The target is a bacterial peroxiredoxin of the OsmC family, a group of enzymes that reduce peroxides. Its binding site is a mostly helical surface with a few loop residues at the edges, and the binder is a 94-residue miniprotein.

Target sequence: MEVKEVELELSSEATFLSKTSIGEITAGEKGLNPMELLLVSIGSCSGVDVYHILKKKRQEVKDIKIFLKGKRREKHPKIYEEIEIKYVAVGKVEEKALEQAVKLSTEKYCSVLAMVKPSTNLKISWEVKWEE

Starting binder: PSINLFYAVVRAVEALKELAEEKLRELQENDLSKEERQRYIILIDAIINIAYDLLRFLLRNYGEDPELREVIFDLSEEMDEVFMDVYKWVQYHQ

Co-folded model of the target and the binder:
Amino acid sequence: MEVKEVELELSSEATFLSKTSIGEITAGEKGLNPMELLLVSIGSCSGVDVYHILKKKRQEVKDIKIFLKGKRREKHPKIYEEIEIKYVAVGKVEEKALEQAVKLSTEKYCSVLAMVKPSTNLKISWEVKWEE
Amino acid sequence: PSINLFYAVVRAVEALKELAEEKLRELQENDLSKEERQRYIILIDAIINIAYDLLRFLLRNYGEDPELREVIFDLSEEMDEVFMDVYKWVQYHQ
């Protein structure tokens, strides 16, 4: 069983220095926003899946841009009740290849997204911006 | 391109998929040395690459037929799953 550990310590007013296996970030009131960090975690986890699938399918990927918009409910705790995720692949990328990669990641292999699905409505879309 | 060639290549992709799955199970279930693991990973990667090359051949030559295109897309999805199983296993055991 793989175990992940992180350590946080107060570094300034309501803000934490966070130590991970590879690096450090500062999060809290005067650092990276925790709710935005959750969106970053979703996008990067799923984006890695999509990147590897497209590369294996020999798509000429110049860039992948991922846009996330989270809508928080009004009642506490104000969890995301909806997250929109749009994947934009730039390069010589077939739309079907992107579609298959996105669906496979979002429906099966992205562990971060799997953790939020039970409490959050997901709206997934994708687009190819063809570039030579 | 003949329909006989289409299904012959489909069967070849299916056989490569099954072989990759078999080798992945052997990799997962056996107590292998580091060198043996690396040989399995190289072999599985080669098998998967050949399968994707054949899928691209199918799409290029038969992809305008909606019924055949759907067969190709379904098989491509199955290969994506095999690839991701291998990729995640390798990532976990680094």

The binder's second helix faces target K56, K57 and R58, while its third runs past target K96, Q100, L104 and Y109 and also meets D49, H52 and I53. All the structures and binding effects described here come from computation rather than experiment. Each variant is built on the current lead and compared with it, beginning with the starting binder.

What does F73→I do on the binder's third helix? It is predicted to leave binding about the same, so the starting binder remains the lead. Isoleucine rests against target K96 and keeps the backbone hydrogen bond with Q100, just as phenylalanine does, which suggests that these contacts do not require an aromatic ring.

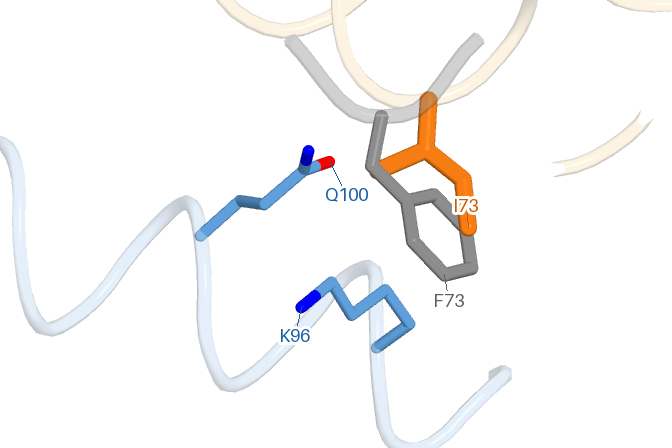
F73→I beside target K96 and Q100, with the old side chain in gray, the new one in orange and target residues in blue. Throughout, dashed lines are the polar contacts of just the one model drawn; the text follows the consensus of the predictions, so the two can differ.

How does E81→V fare, farther along that helix? This mutation is expected to enhance affinity, and the variant becomes the current lead. Valine keeps the backbone hydrogen bond with target Y109 but lacks glutamate's contact with L104, while binder N49 gains a backbone hydrogen bond with target R58. One plausible reading is that removing a charge suits the hydrophobic surroundings of L104 and Y109.

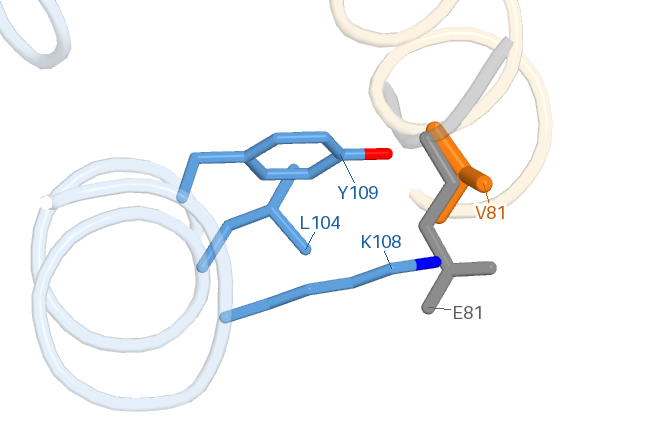
E81→V with target L104, K108 and Y109.

What happens with Y92→F, near the binder's C-terminus? The variant is predicted to bind worse. Tyrosine lies against target M1 and E2 and hydrogen-bonds to their backbone, whereas phenylalanine, lacking the hydroxyl, keeps only the contact with E2. A large ring without its polar anchor may be a poor match for this end of the target.

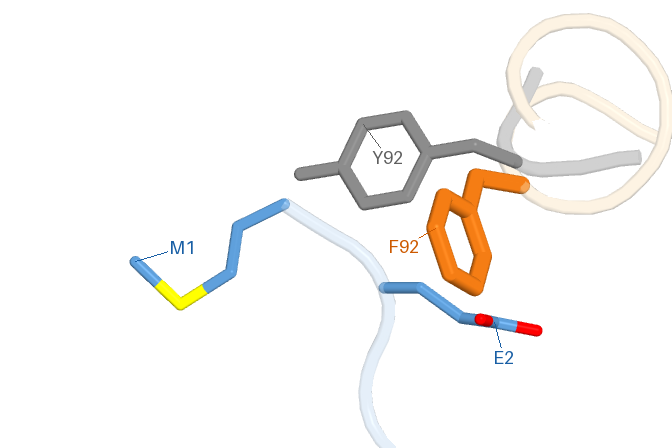
Y92→F with target M1 and E2.

What about Y52→E/D53→Q/F83→D, spread over both interface helices? Together these are expected to reduce affinity sharply. Binder E52 only grazes target K56 and K57, where tyrosine lay against them, and Q53 touches target R58 without the former salt bridge. Binder D83 still meets target H52 and K56 and adds a hydrogen bond to H52, but binder Y87 loses its own. The lost aromatic surfaces and charge pair could all contribute.

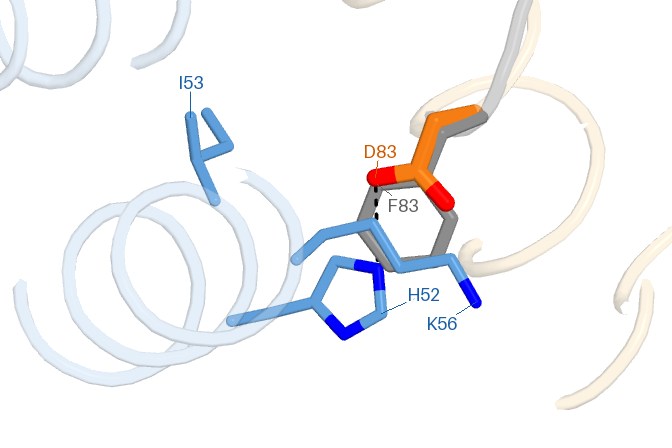
F83→D with target H52, I53 and K56.

And if position 83 changes alone, as F83→V? Binding is predicted to be much weaker. Phenylalanine spans target H52 and K56, but valine reaches only K56, and the hydrogen bond from binder Y87 to H52 disappears. A short, branched side chain seems unable to cover this stretch of the target helix.

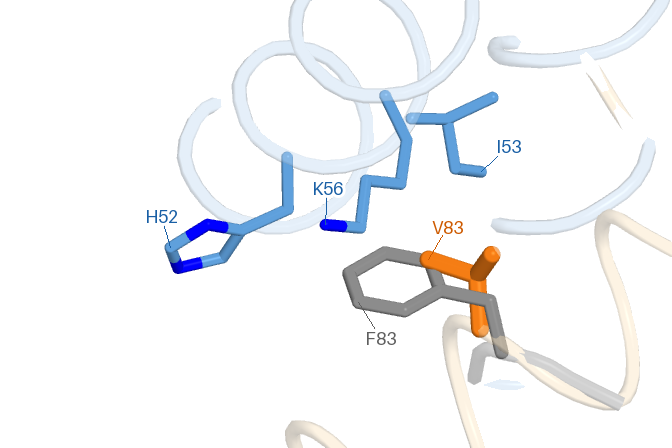
F83→V with target H52, I53 and K56.

Does F73→L make a difference? It is predicted to diminish binding. In the current lead, binder F73 nestles among target E94, K96, A97 and Q100, and leucine holds no lasting contact with any of them. Since isoleucine is tolerated in the starting binder, shape probably matters here as well as hydrophobicity.

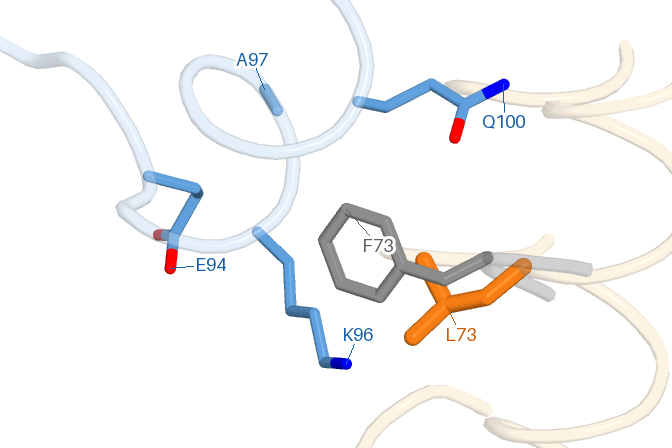
F73→L with target E94, K96, A97 and Q100.

How does the interface respond to D45→Y/Y52→D/S76→R? This variant is predicted to bind more weakly. Target K56 loses its salt bridge with binder D45 and its hydrogen bond with N49, though it gains salt bridges with binder D52 and D80. Arginine at 76 reaches target E94 and Q100, but replaces serine's hydrogen bond to target K57 with a nearby like charge. The new pairings apparently fail to offset the losses and the repulsion.

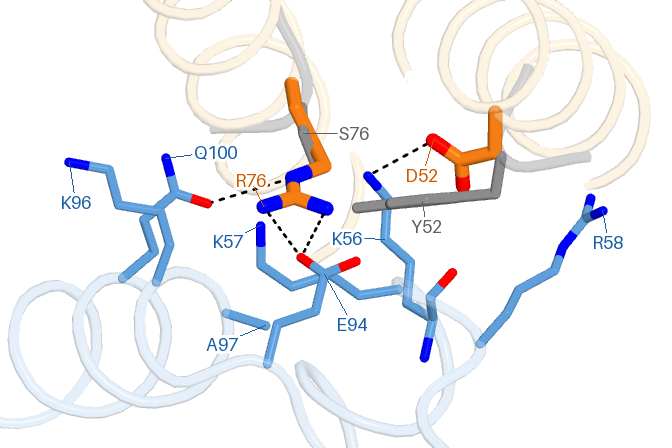
S76→R and Y52→D with target residues including K56, K57, E94 and Q100.

What comes of trimming a side chain with V81→A? The mutation is expected to reduce affinity, so valine stays. The backbone hydrogen bond with target Y109 survives, and elsewhere binder N49 loses its backbone bond with target R58 while binder I48 gains contact with target K56. The local contacts do not explain the result, though alanine may offer too little hydrophobic bulk.

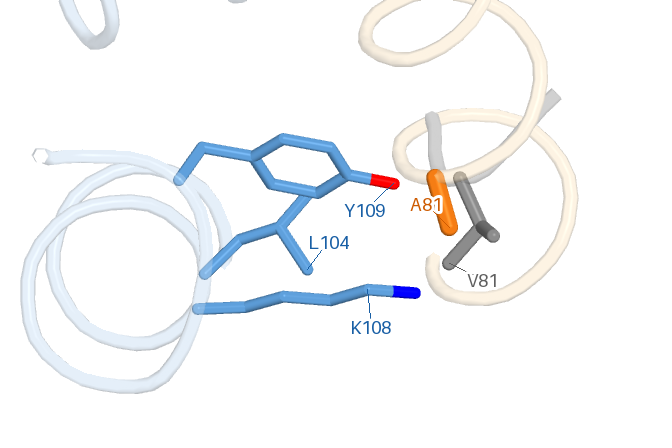
V81→A with target L104, K108 and Y109.

What is the effect of K88→L, late in the third helix? The variant is predicted to bind worse. Lysine does two jobs here, laying its hydrocarbon stem against target Y109 and pairing its charged tip with target D49. Leucine manages only the first. The missing salt bridge is a likely cause, although some binder contacts with target K57 and R58 also fall away.

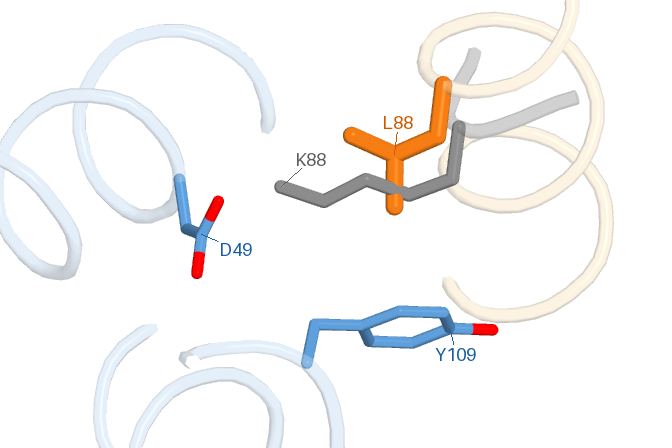
K88→L with target D49 and Y109.

And R69→Q, toward the other end of that helix? Predicted affinity is essentially unchanged, and the lead keeps its arginine. Binder R69 forms a salt bridge with target E94, while glutamine has no steady partner. Charge pairs at an interface's edge often add little because water competes for them, which may be the case here.

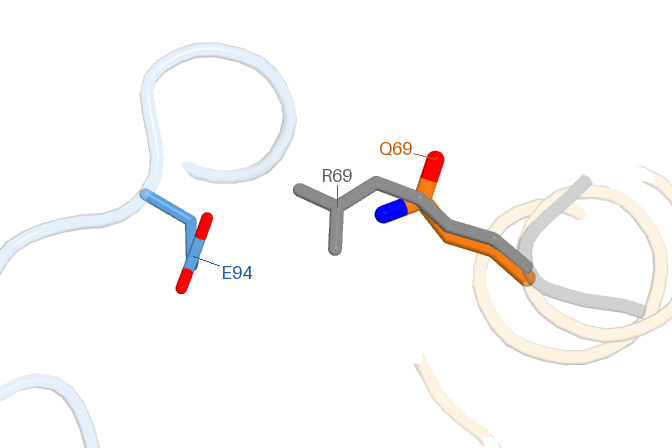
R69→Q with target E94.

What does R56→E/F83→E/M84→F do? The combination is predicted to boost binding, and all three mutations join V81 in the current lead. Binder E56 touches target R58 as arginine did, now with an opposite charge. Binder E83 lies along target H52, I53 and K56, hydrogen-bonding to H52 and forming a salt bridge with K56, although binder Y87 loses its hydrogen bond to H52. F84 keeps methionine's contacts with target D49, I53 and Y109 and extends to L104 and S105. Better charge matching and fuller packing are both plausible reasons, and this variant cannot separate them.

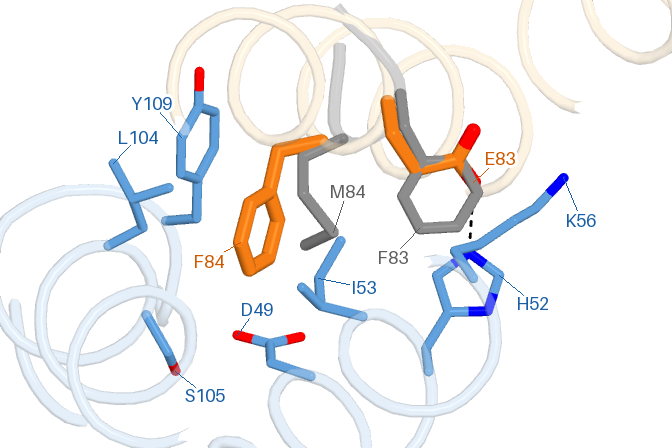
M84→F and F83→E with target D49, H52, I53, K56, L104, S105 and Y109.

How does this lead take E77→D/D80→I/Y87→K? The variant is predicted to bind far worse, and no reliable bound arrangement emerges, so its contacts cannot be described. In the lead, binder E77 meets target Q100, Y87 leans on target H52, and D80 sits against target I53 and L104 while pairing with K57. Removing that acid and adding a lysine near an already positive surface could both be costly.

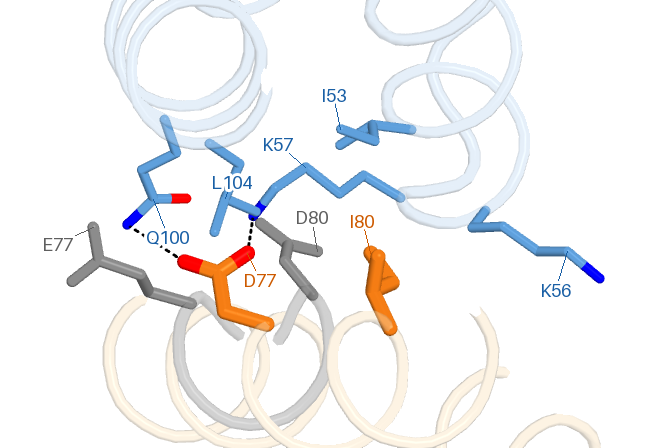
D80→I and E77→D with target I53, K56, K57, Q100 and L104.

What happens when Y92→A removes the ring altogether? Binding is predicted to stay about level, and the lead is unchanged. Alanine only brushes target E2, where tyrosine contacts both M1 and E2. In this lead the tyrosine no longer hydrogen-bonds to their backbone, which may be why replacing it matters less than in the phenylalanine variant.

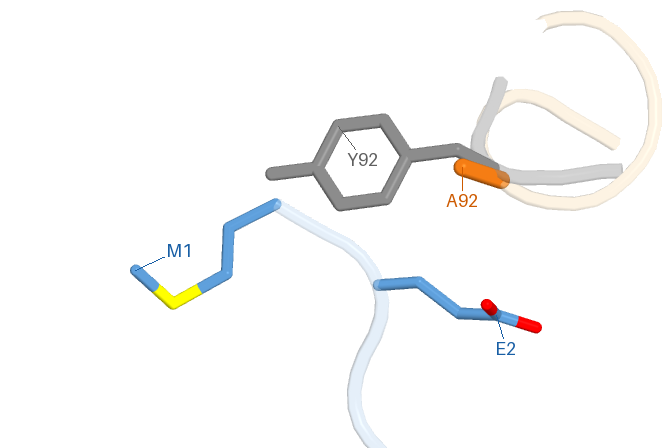
Y92→A with target M1 and E2.

Where does D53→L/K88→N/Q91→R land? It is expected to reduce affinity. Binder L53 touches target R58 without a salt bridge, and although binder E56 takes up that pairing, N49 loses its hydrogen bonds to R58. Asparagine at 88 gives up the bridge to target D49 and scarcely reaches Y109. Position 91 has little contact before or after, so the mutations at 53 and 88 are the likelier causes.

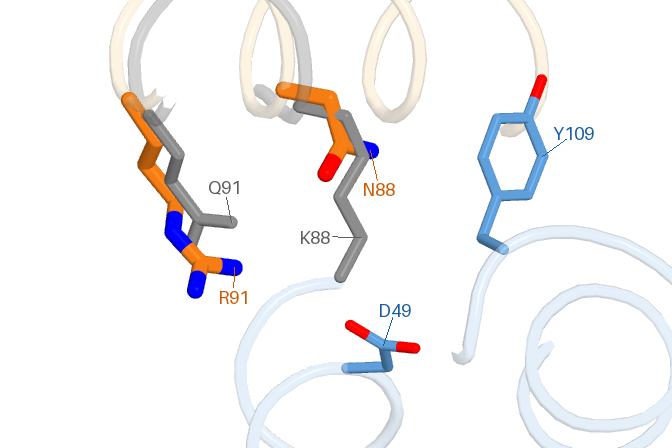
K88→N and Q91→R with target D49 and Y109.

What about D85→I/K88→V/Q91→H, on successive turns of the third helix? These mutations are predicted to diminish binding greatly. Isoleucine loses aspartate's hydrogen bond to target Y109 and hardly meets the ring, while V88 and H91 make no lasting target contact. Binder D80 and V81 also come away from target L104, and V81 loses its backbone bond with Y109. With the salt bridge to target D49 gone too, this whole end of the interface appears to loosen.

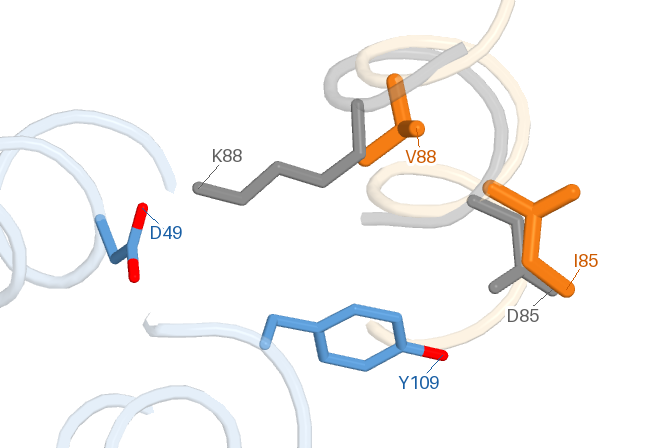
D85→I and K88→V with target D49 and Y109.

What does restoring methionine alone, F84→M, reveal? The variant is predicted to bind about as well, and the lead retains F84. Methionine still touches target D49, I53 and Y109, but not L104 or S105. The ring's wider reach therefore seems dispensable, and is unlikely by itself to explain the gain from R56→E/F83→E/M84→F.

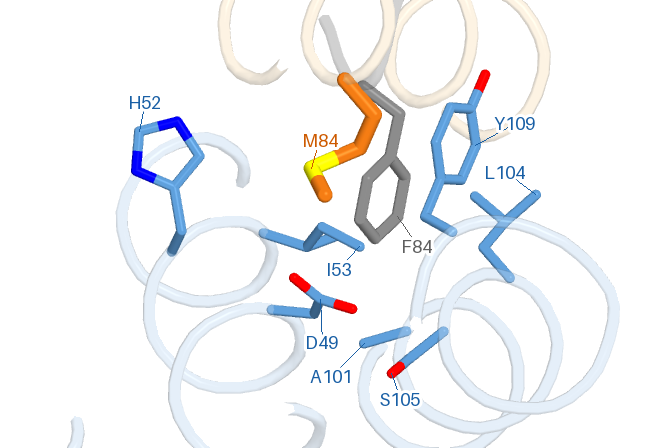
F84→M with target residues including D49, I53, L104, S105 and Y109.

And with further mutations alongside it, in E56→K/F84→M/Y92→A? Again, little change in affinity is expected, and the lead stands. Binder M84 and A92 shed the same contacts as they do separately. Lysine at binder position 56 rests against target R58 just as glutamate does, despite the reversed charge. This points indirectly to E83 as a source of the earlier gain, though no variant isolates it.

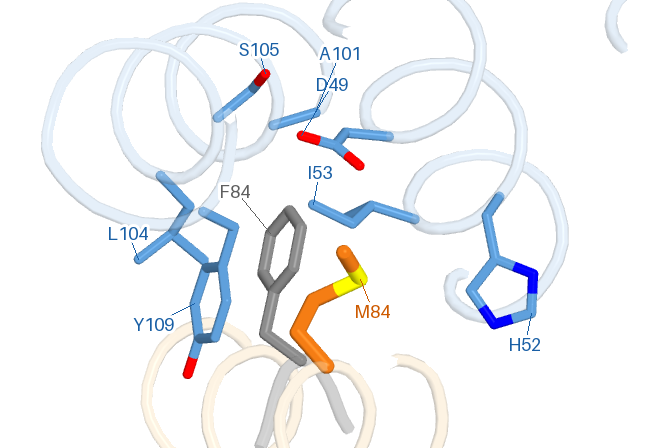
F84→M with target D49, H52, I53, A101, L104, S105 and Y109.

How does N49→F play out on the second helix? It is predicted to diminish binding. Asparagine hydrogen-bonds to target K56 and R58. Phenylalanine lies against R58 and keeps the backbone bond there, but its ring cannot replace the side-chain hydrogen bonds, and binder D45 loses its salt bridge with target K56. A compact polar residue seems better suited to this charged spot.

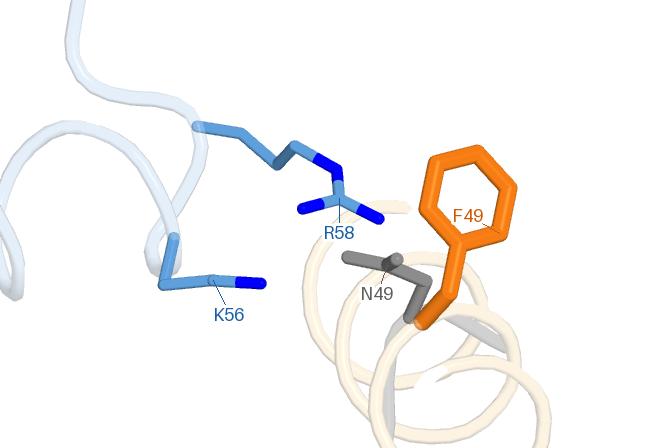
N49→F with target K56 and R58.

What results from F73→D/E83→F/F84→M? The variant is predicted to bind more weakly. Aspartate at 73 keeps target K96 and the backbone bond with Q100, but loses the ring's packing against E94, A97 and Q100. F83 covers the same target residues as glutamate without its hydrogen bond or salt bridge, though binder Y87 regains its bond to target H52. Since F84→M alone changes little, the cost probably comes from position 73, position 83 or both.

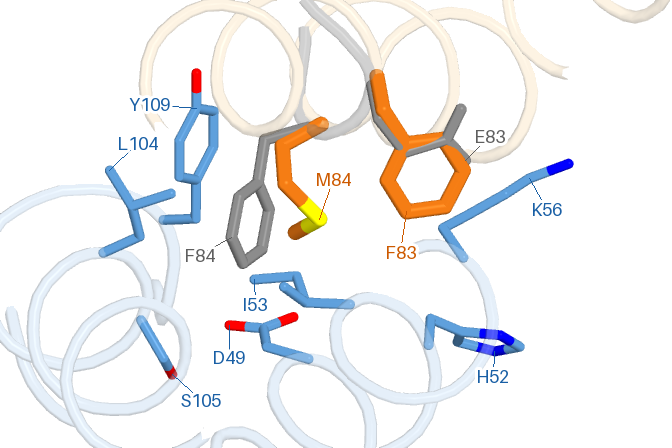
F84→M and E83→F with target D49, H52, I53, K56, L104, S105 and Y109.

The best design overall is the lead carrying R56→E/E81→V/F83→E/M84→F. It is predicted to bind far more tightly than the starting binder, and its interface is modelled with confidence.

Final binder: PSINLFYAVVRAVEALKELAEEKLRELQENDLSKEERQRYIILIDAIINIAYDLLEFLLRNYGEDPELREVIFDLSEEMDVVEFDVYKWVQYHQ

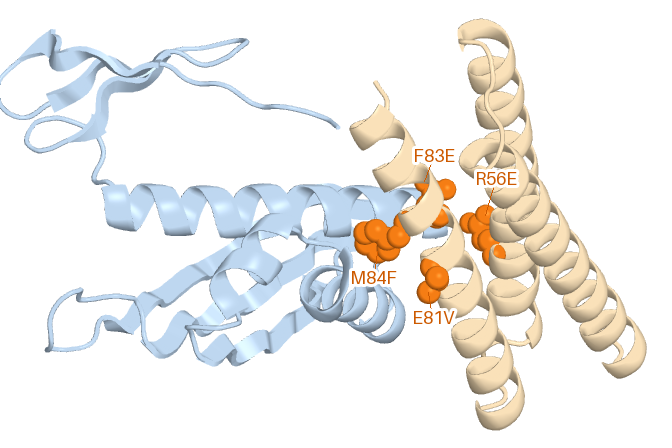
The whole final complex, with the target in pale blue, the binder in pale orange and the side chains that differ from the start as orange spheres.

The predictions favor a binder that surrounds the target's positive ridge of K56, K57 and R58 with acidic and polar side chains. Binder D45, D53, D80 and E83 supply salt bridges, N49 and S76 add hydrogen bonds, and Y52 lies across the lysines, though most of these are tested only in combination. Position 83 appears to need length, with glutamate or phenylalanine spanning target H52 and K56.

Around target I53, L104 and Y109, the favored residues are valine at binder position 81 and a large hydrophobic side chain, phenylalanine or methionine, at 84. Beside them, binder D85 hydrogen-bonds to target Y109 and K88 pairs with target D49. Phenylalanine at 73 suits the patch around target K96 and Q100, with isoleucine tolerated in the starting binder. Binder positions 56, 69 and 92 look more forgiving, Y92→F excepted.

The changes to avoid, by these predictions, are short side chains at binder position 83, alanine or glutamate at 81, leucine at 73, phenylalanine at 49, loss of the lysine at 88, and combinations that strip away the polar partners of the target's positive ridge or of its Y109.